Side-chain replacements in a minibinder against a phage RNA polymerase sigma-like factor

The target was the RNA polymerase sigma-like factor of an uncultured Caudovirales phage.

Target sequence: MAPRAKKNYINNKTFYEEMVKYKEACNAARAEDKQLPQIPRYIGECLSQICKKLSTKPNFMNYSYREDMIGDGIENCVSAVHNFDPNKSTNPFAYFTQIAWNAFIRRIQSEKKQSYIKHKNYQNNYLMSDQQQETISTNEYSDDVIRSFEAKIQLTKDSKKVKIDNDAVKEESVA

Starting binder sequence: ESELDKLLREIDELIDFGKDMGMTPEDIAEMVVYFFREGEKKLTKEEVEEAKREVRKKIRKLLAQ

Predicted starting complex, target first:
């Protein structure tokens, strides 16, 4: 029963044509100084499917906050709809996949940073307070999180010059 | 795992994603190129040249089908 379910629908040509229609409607609204039309349901479904399917790939599937990653991807793709240029590309899949991928990475990095901050505060509070709900395994887990984050920071600092040059424009945050 | 190995593994995963979404080989290749342009910024000049060779192989294989 249904062994091939859910593979059969996003047509890139149709997606592109709907993007063209939407951007023309937006241009017409701007020319008349009107509020922009809502993103069509078909386009929204395409963005949702891209994000959901991408989240199942090995690079992204093992995070407890995967649903938050999907939400971030959709939000960023929706925000970037107006930046897609159909005169430069007929491949909206590629455009929005890159945006979703980057949004997932940002969520993962943010969650790791928050976990580091939380566990560092726990260590500080544990040393200064008798009020506790701790176990030995909790302390070992906190240490592992902290070591992993600090190792990542060192790698990032080692390549900081290249990253700073890439971040100088900050265009991905607008898209 | 080096940044180069990570980038090439991610590109393989992106190709699989494109096939799962029903993209044509040409659309997948364009997507890989967009992705590579961002990913190569983390590589040394020597790694970029090796990555270009490997990505070209992947694209040629993809388009030959």
């Amino acid at each position: 029963m249904a062994p091939r379910a859910k593979k059969n629908y996003i047509n890139n040509k149709t997606f592109y044509e709907e993007m063209v229609k939407y951007k023309e409607a937006c241009n017409a609204a701007r020319a008349e100084d009107k509020q922009l039309p809502q993103i069509p349901r078909y386009i929204g479904e395409c963005l949702s499917q891209i994000c959901k399917k991408l989240s199942t790939k090995p690079n992204f599937m093992n995070y407890s906050y995967r649903e938050d990653m999907i939400g971030d991807g959709i939000e960023n793709c929706v925000s970037a709809v107006h930046n897609f240029d159909p005169n430069k590309s007929t491949n909206p899949f590629a455009y929005f996949t890159q945006i979703a991928w980057n949004a997932f990475i940002r969520r993962i990095q943010s969650e790791k940073k928050q976990s580091y901050i939380k566990h560092k505060n726990y260590q500080n509070n544990y040393l200064m307070s008798d009020q506790q709900q701790e176990t030995i395994s909790t302390n070992e887990y906190s240490d592992d999180v902290i070591r992993s984050f600090e190792a990542k920071i060192q790698l990032t600092k080692d390549s900081k010059k290249v990253k700073i040059d890439n971040d100088a424009v900050k265009e991905e945050s607008v898209a | 795992e080096s940044e180069l190995d990570k980038l090439l593994r991610e590109i393989d995963e992106l190709i699989d994603f494109g096939k799962d979404m029903g993209m044509t080989p040409e659309d997948i290749a364009e997507m890989v190129v967009y992705f590579f342009r961002e990913g190569e910024k983390k590589l040394t000049k020597e790694e970029v040249e090796e990555a270009k060779r490997e990505v070209r192989k992947k694209i040629r294989k993809l388009l030959a089908q």

All structures and binding outcomes were predictions drawn from modelled interfaces, not measurements.

1. After E13→F, F17→K, M23→E and K41→R, the binder showed a large predicted loss in affinity relative to the running best, initially the starting design. Binder F17 had rested against target I50, K53, L54, K57 and T97, and binder M23 against target F93. The candidate could not be placed reliably, perhaps because charged groups suited these nonpolar contacts poorly.

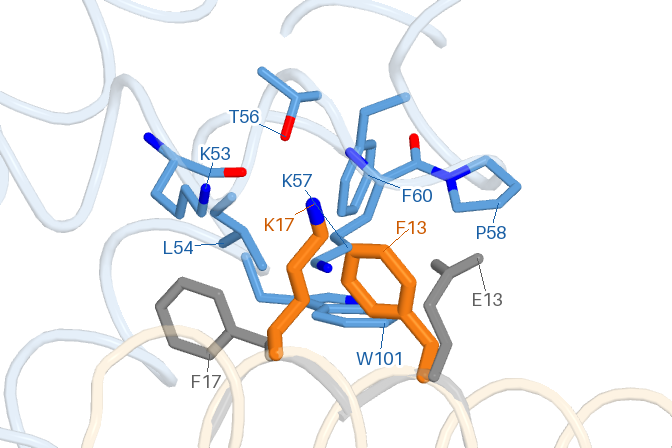
F17→K and E13→F overlaid on the earlier pose, with old side chains gray, new ones orange and target residues, including K53, L54, K57 and P58, blue. These views use one predicted model apiece and draw its polar contacts as dashes; the text counts only contacts that most of the models share.

2. The F17→A candidate was predicted to be a far worse binder than the running best. Of the target residues that the ring had covered, alanine reached only K57, and the binder shifted. A bulky hydrophobic side chain appeared necessary to fill the space beside target I50 and L54.

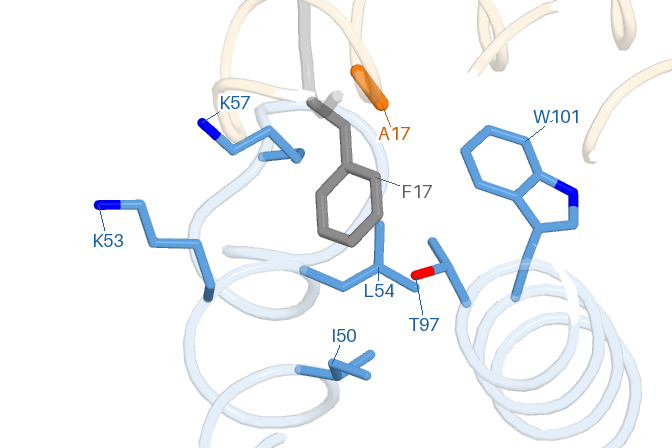
F17→A beside target I50, K53, L54, K57 and T97.

3. E13→A was computed to be strongly unfavorable. The glutamate had lain along target K57, P58 and N59 and hydrogen-bonded to the N59 backbone. Alanine, apparently too short, only grazed this loop, and binder R9 also lost its hydrogen bond to target N59.

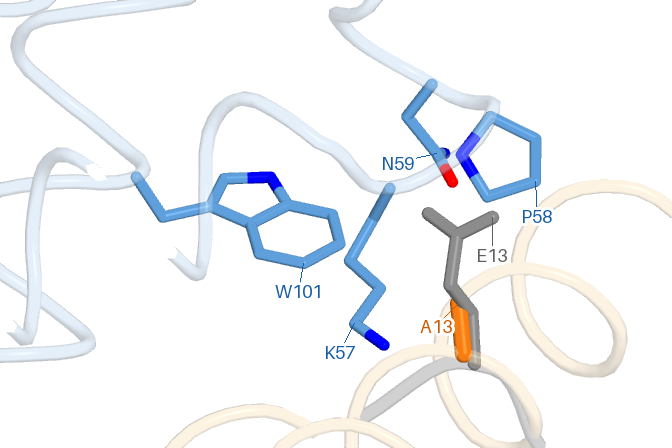
E13→A beside target K57, P58 and N59.

4. The binder bearing D20→R was predicted to underperform the running best by a wide margin. The aspartate had touched target K53 and formed a salt bridge with target K57. Arginine put a positive charge near that same lysine, probably turning attraction into repulsion, and binder E13 lost its hold on target N59.

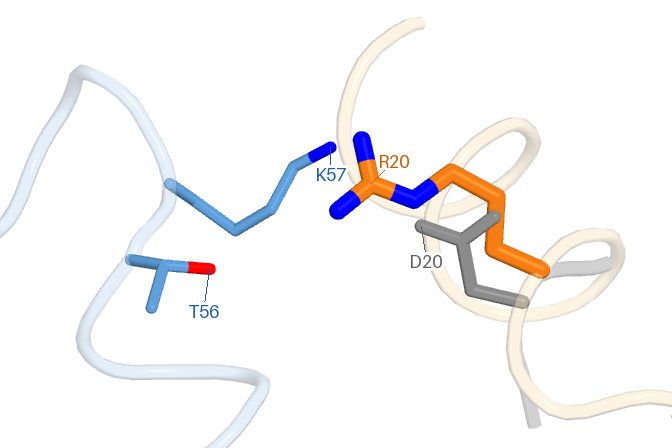
D20→R near target T56 and K57, with the old binder overlaid on the new pose.

5. After E13→N, predicted affinity fell below that of the running best. Asparagine still touched target P58 and hydrogen-bonded to N59, but the contact with K57 and the bond to the N59 backbone disappeared, as did binder R9's hydrogen bond. A shorter polar side chain seemed only a partial substitute.

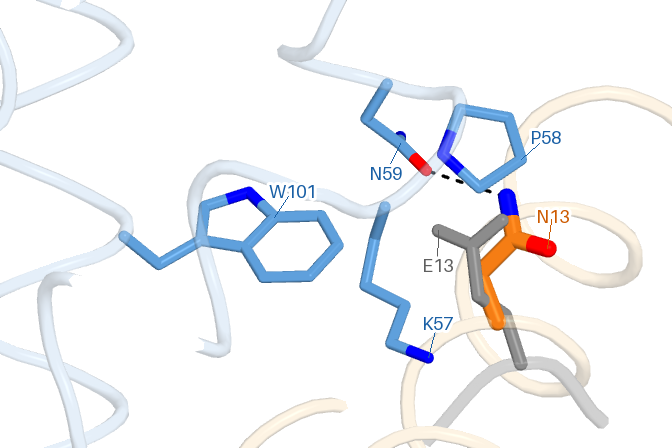
E13→N beside target K57, P58 and N59.

6. The D27→M candidate was modelled as about as good a binder as the running best and was not retained. Methionine gave up a hydrogen bond to target N12 but lay against N12 and N91, while its backbone still bonded to N91. The added packing plausibly offset the lost bond.

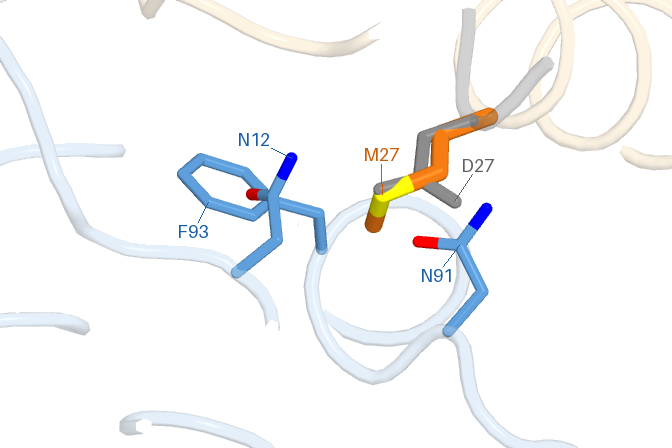
D27→M beside target N12, N91 and F93.

7. Together, M23→F, Y34→W, E38→D and K42→I were predicted to be unfavorable. Binder F23 reached target I10 and N12 as well as F93, whereas binder W34 lost the tyrosine's close fit against target A94. Binder positions 38 and 42 remained peripheral, and no single replacement could be blamed.

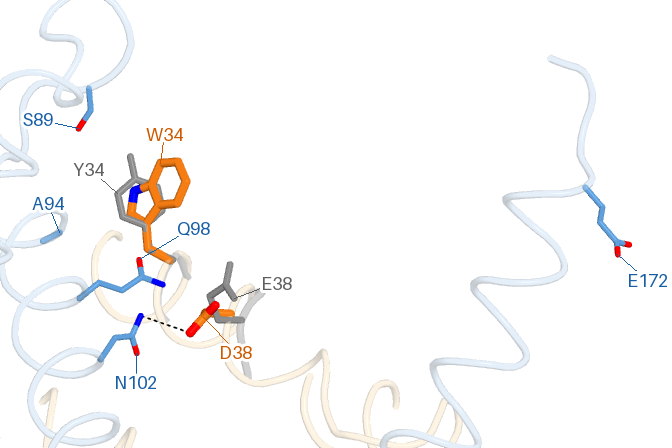
Y34→W and E38→D near target A94, Q98 and N102.

8. The binder bearing E30→D, Y34→A, F35→Y and K41→F greatly underperformed the running best in the prediction. It made new contacts near the target's C-terminus, including a salt bridge from binder D30 to target K170, but lost hydrogen bonds to target N12, N59, N91 and Q98. The new contacts apparently could not compensate.

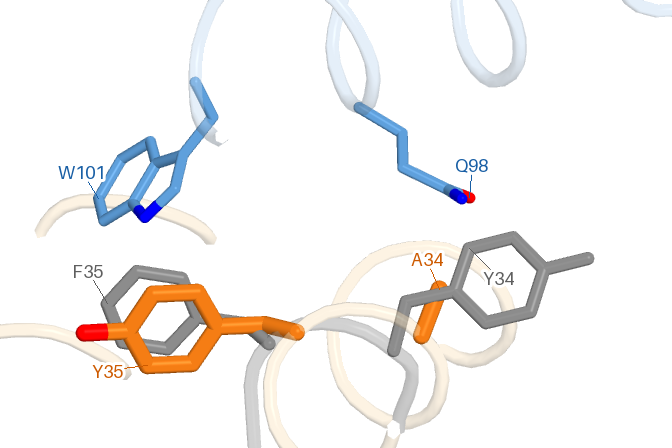
Y34→A and F35→Y near target Q98 and W101, with the old binder overlaid on the new pose.

9. After E13→R, L14→F, D16→L and K42→R, expected affinity dropped far below that of the running best. Binder R13 and F14 both leaned on target W101, but the hydrogen bonds to target N59 vanished and binder F17 drew away from target I50. The added bulk may have displaced the binder's first helix.

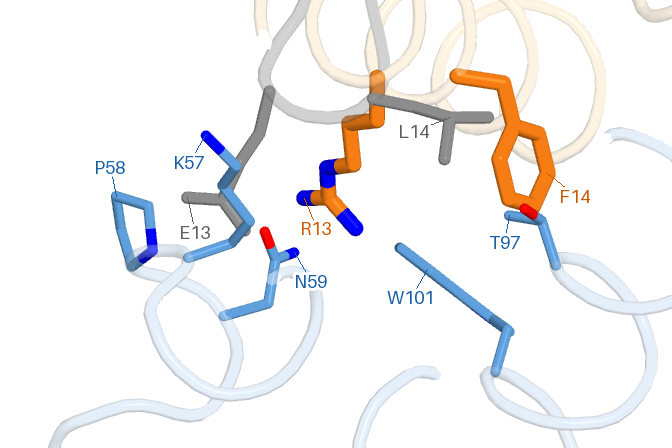
E13→R and L14→F near target N59, T97 and W101.

10. The M21→L candidate was a worse predicted binder than the running best. Methionine had extended among target I10, I50, K53 and F93, whereas leucine held only K53 and F93. Both are hydrophobic, so the difference probably lay in the reach and flexibility of the unbranched chain.

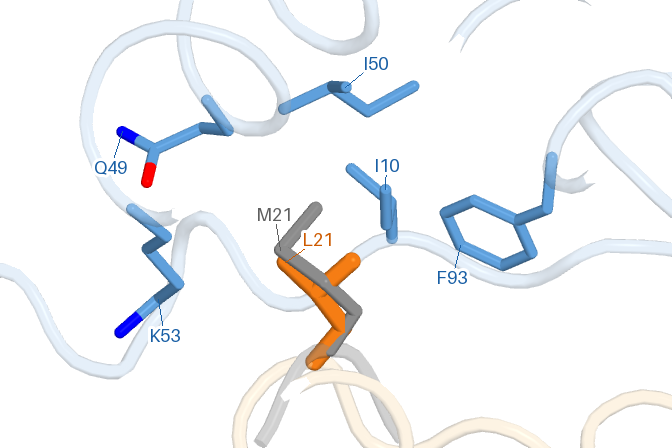
M21→L among target I10, I50, K53 and F93.

11. E30→H was unfavorable in the model. The glutamate had rested against target N91 and hydrogen-bonded to it, while histidine scarcely reached it. The stiffer ring presumably could not present a bonding partner to the asparagine amide in the same place.

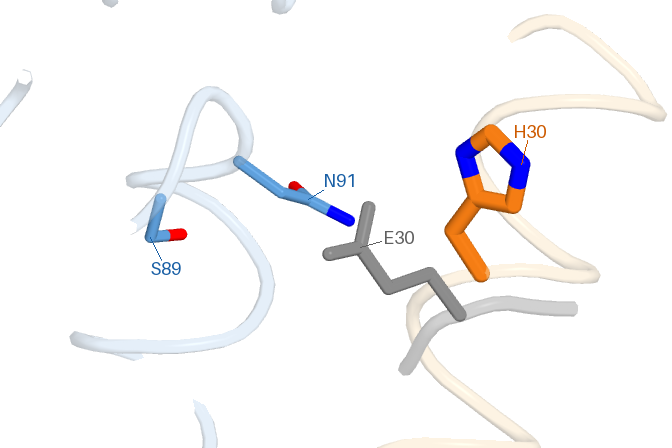
E30→H near target S89 and N91.

12. The binder bearing F17→R, D20→H, F35→Q and K42→R was predicted to fall far short of the running best. No dependable bound arrangement emerged. The replacements removed aromatic rings that had met target I50, L54 and W101, along with the acidic partner of target K57, and any of these losses could have contributed.

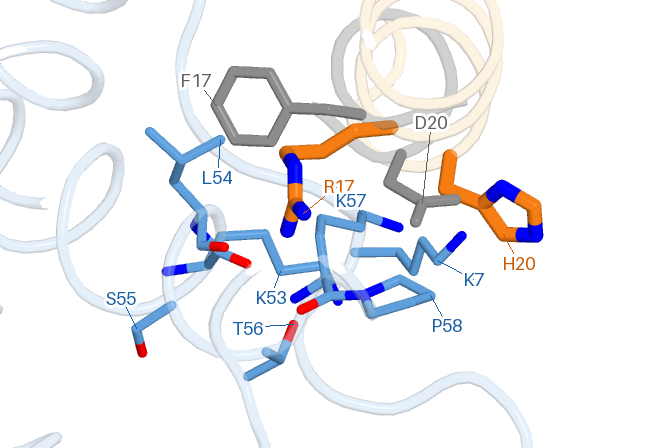
F17→R and D20→H overlaid on the earlier pose, near target K53, L54 and K57.

13. After D27→S, the binder lost predicted affinity relative to the running best. Serine preserved the backbone hydrogen bond to target N91 but not the bond to target N12. Unlike methionine, it offered no packing in exchange, which suggested that this side chain needed to reach target N12 in some way.

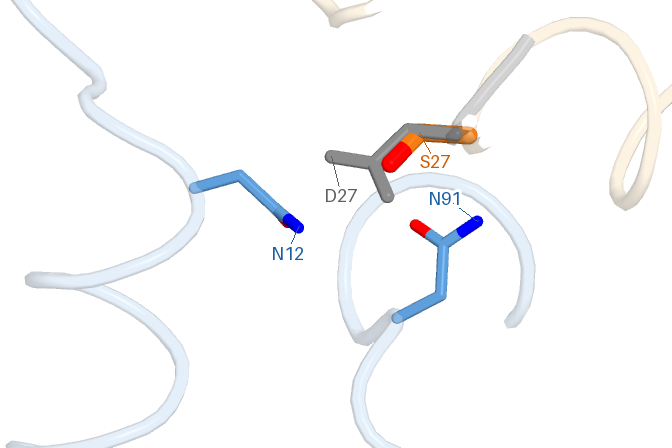
D27→S beside target N12 and N91.

14. The candidate combining E13→D, F17→W, D27→E and F35→Y was computed to be a much worse binder than the running best. Each replacement kept its chemical class, yet the model found no trustworthy placement. Altered size may have spoiled the fit at target N59 or beside target I50 and L54, but the effects could not be separated.

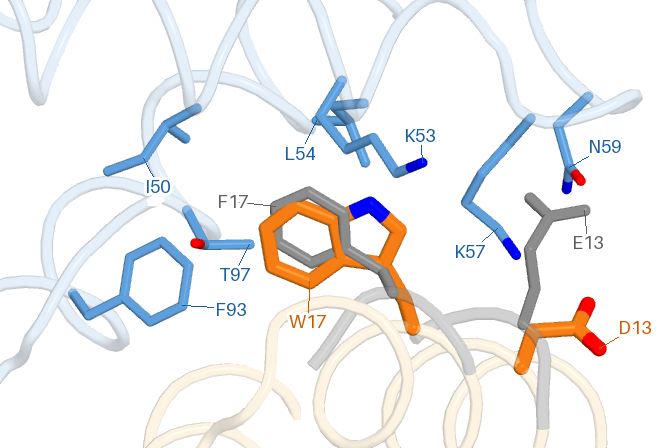
F17→W and E13→D near target I50, L54, K57 and N59.

15. D27→E alone was predicted to be favorable, and this candidate became the running best. Glutamate kept the hydrogen bonds to target N12 and N91 and also nestled against both, while binder M23 gained contact with target N12. The extra methylene apparently allowed bonding and packing together, a benefit hidden in the preceding combination.

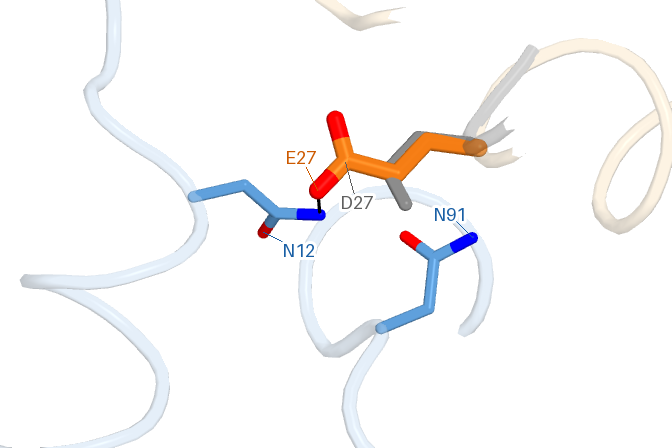
D27→E beside target N12 and N91.

16. The binder bearing E10→T, F17→Y, M21→Q and E27→K was predicted to underperform the new running best severely. Its position on the target was uncertain. Binder F17 and M21 had shared the hydrophobic surface of target I50 and F93, where polar groups would probably be costly to bury, although the other replacements may also have mattered.

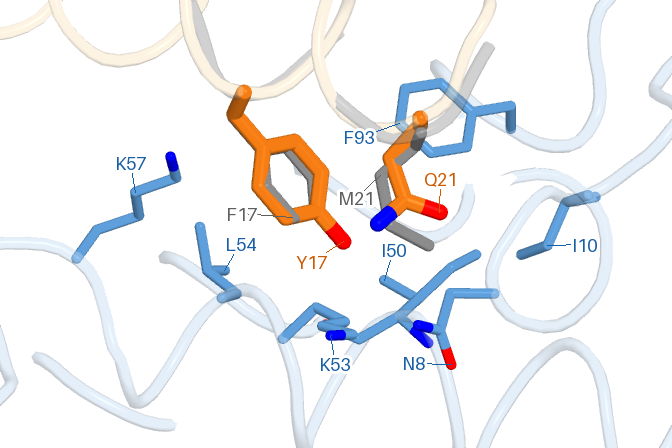
F17→Y and M21→Q overlaid on the earlier pose, near target I10, I50, L54 and F93.

17. After E3→D, M23→Q, Y34→M and K42→Y, the binder showed a predicted gain in affinity over the running best, and all four were carried forward. Binder D3 formed a new salt bridge with target K160. Binder Q23 stayed against target F93 and hydrogen-bonded to target N12 and the I10 backbone, where methionine had only packed. Binder M34 settled against target A94, Y95 and Q98, whereas the tyrosine had by then only brushed Q98. Binder Y42 merely grazed target K163. Collectively, these gains seemed to outweigh binder E27's loss of its bond to target N12 and its packing against N91.

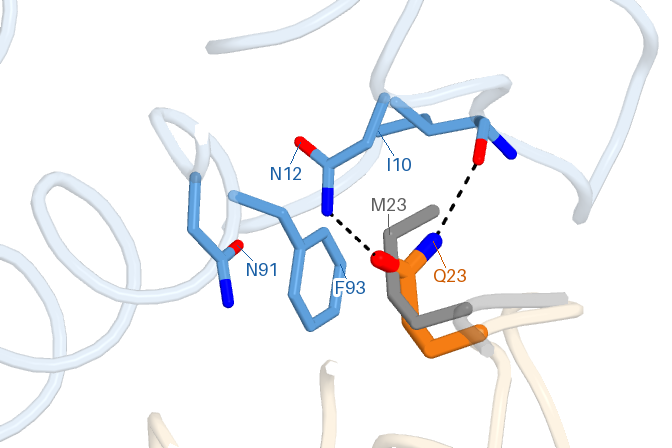
M23→Q among target I10, N12, N91 and F93.

18. The E13→Q candidate was predicted to bind about as well as the running best and was not adopted. Glutamine reproduced the contacts with target P58 and N59, including the backbone bond, and both it and binder E10 added hydrogen bonds to N59 without evident benefit. Length and hydrogen bonding therefore seemed more important here than charge.

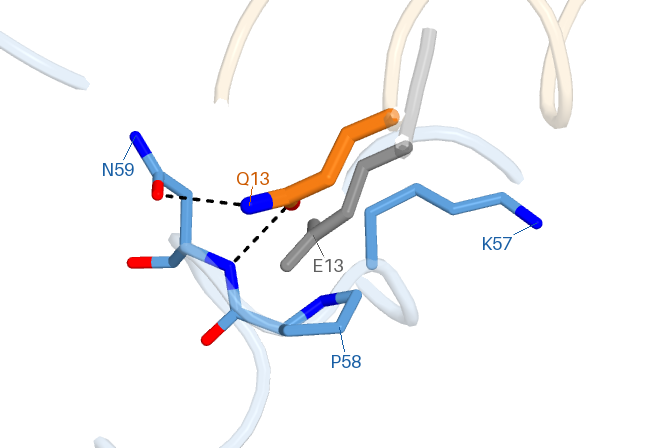
E13→Q beside target K57, P58 and N59.

The best design overall was candidate 17, which carried E3→D, M23→Q, D27→E, Y34→M and K42→Y. Its interface was modelled with confidence, and it was predicted to bind far better than the starting design.

Final binder sequence: ESDLDKLLREIDELIDFGKDMGQTPEEIAEMVVMFFREGEKYLTKEEVEEAKREVRKKIRKLLAQ

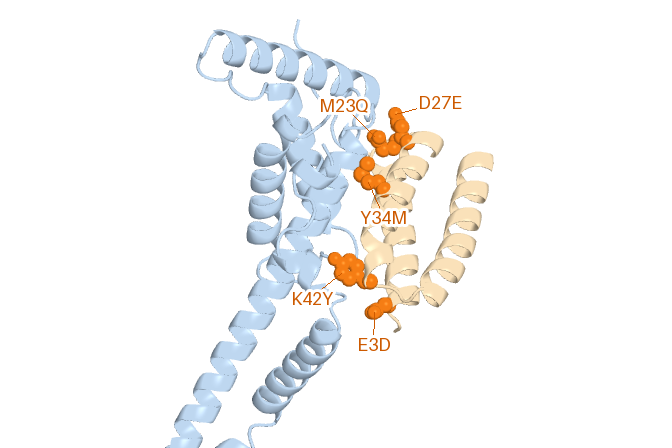
The final complex, with the target pale blue, the binder pale orange and side chains that differ from the start as orange spheres.

The predictions favored a hydrophobic center, with binder F17 and an unbranched M21 covering the target surface around I50 and F93. Beside it, binder M31 lay against target A94 and T97, and binder L14 and F35 against target W101, although these were never varied alone. The preferred polar contacts were an acid at binder position 20 for target K57, glutamate or glutamine at 13 for the target N59 backbone, and glutamates at 27 and 30 for target N12 and N91. Binder D3, Q23, M34 and Y42 were favored only as a group. The predictions argued against shortening position 13, shrinking 17 or 27, branching at 21, a positive charge at 20 and histidine at 30. Every combination that replaced binder F17, even with another aromatic residue, was also predicted to bind far worse.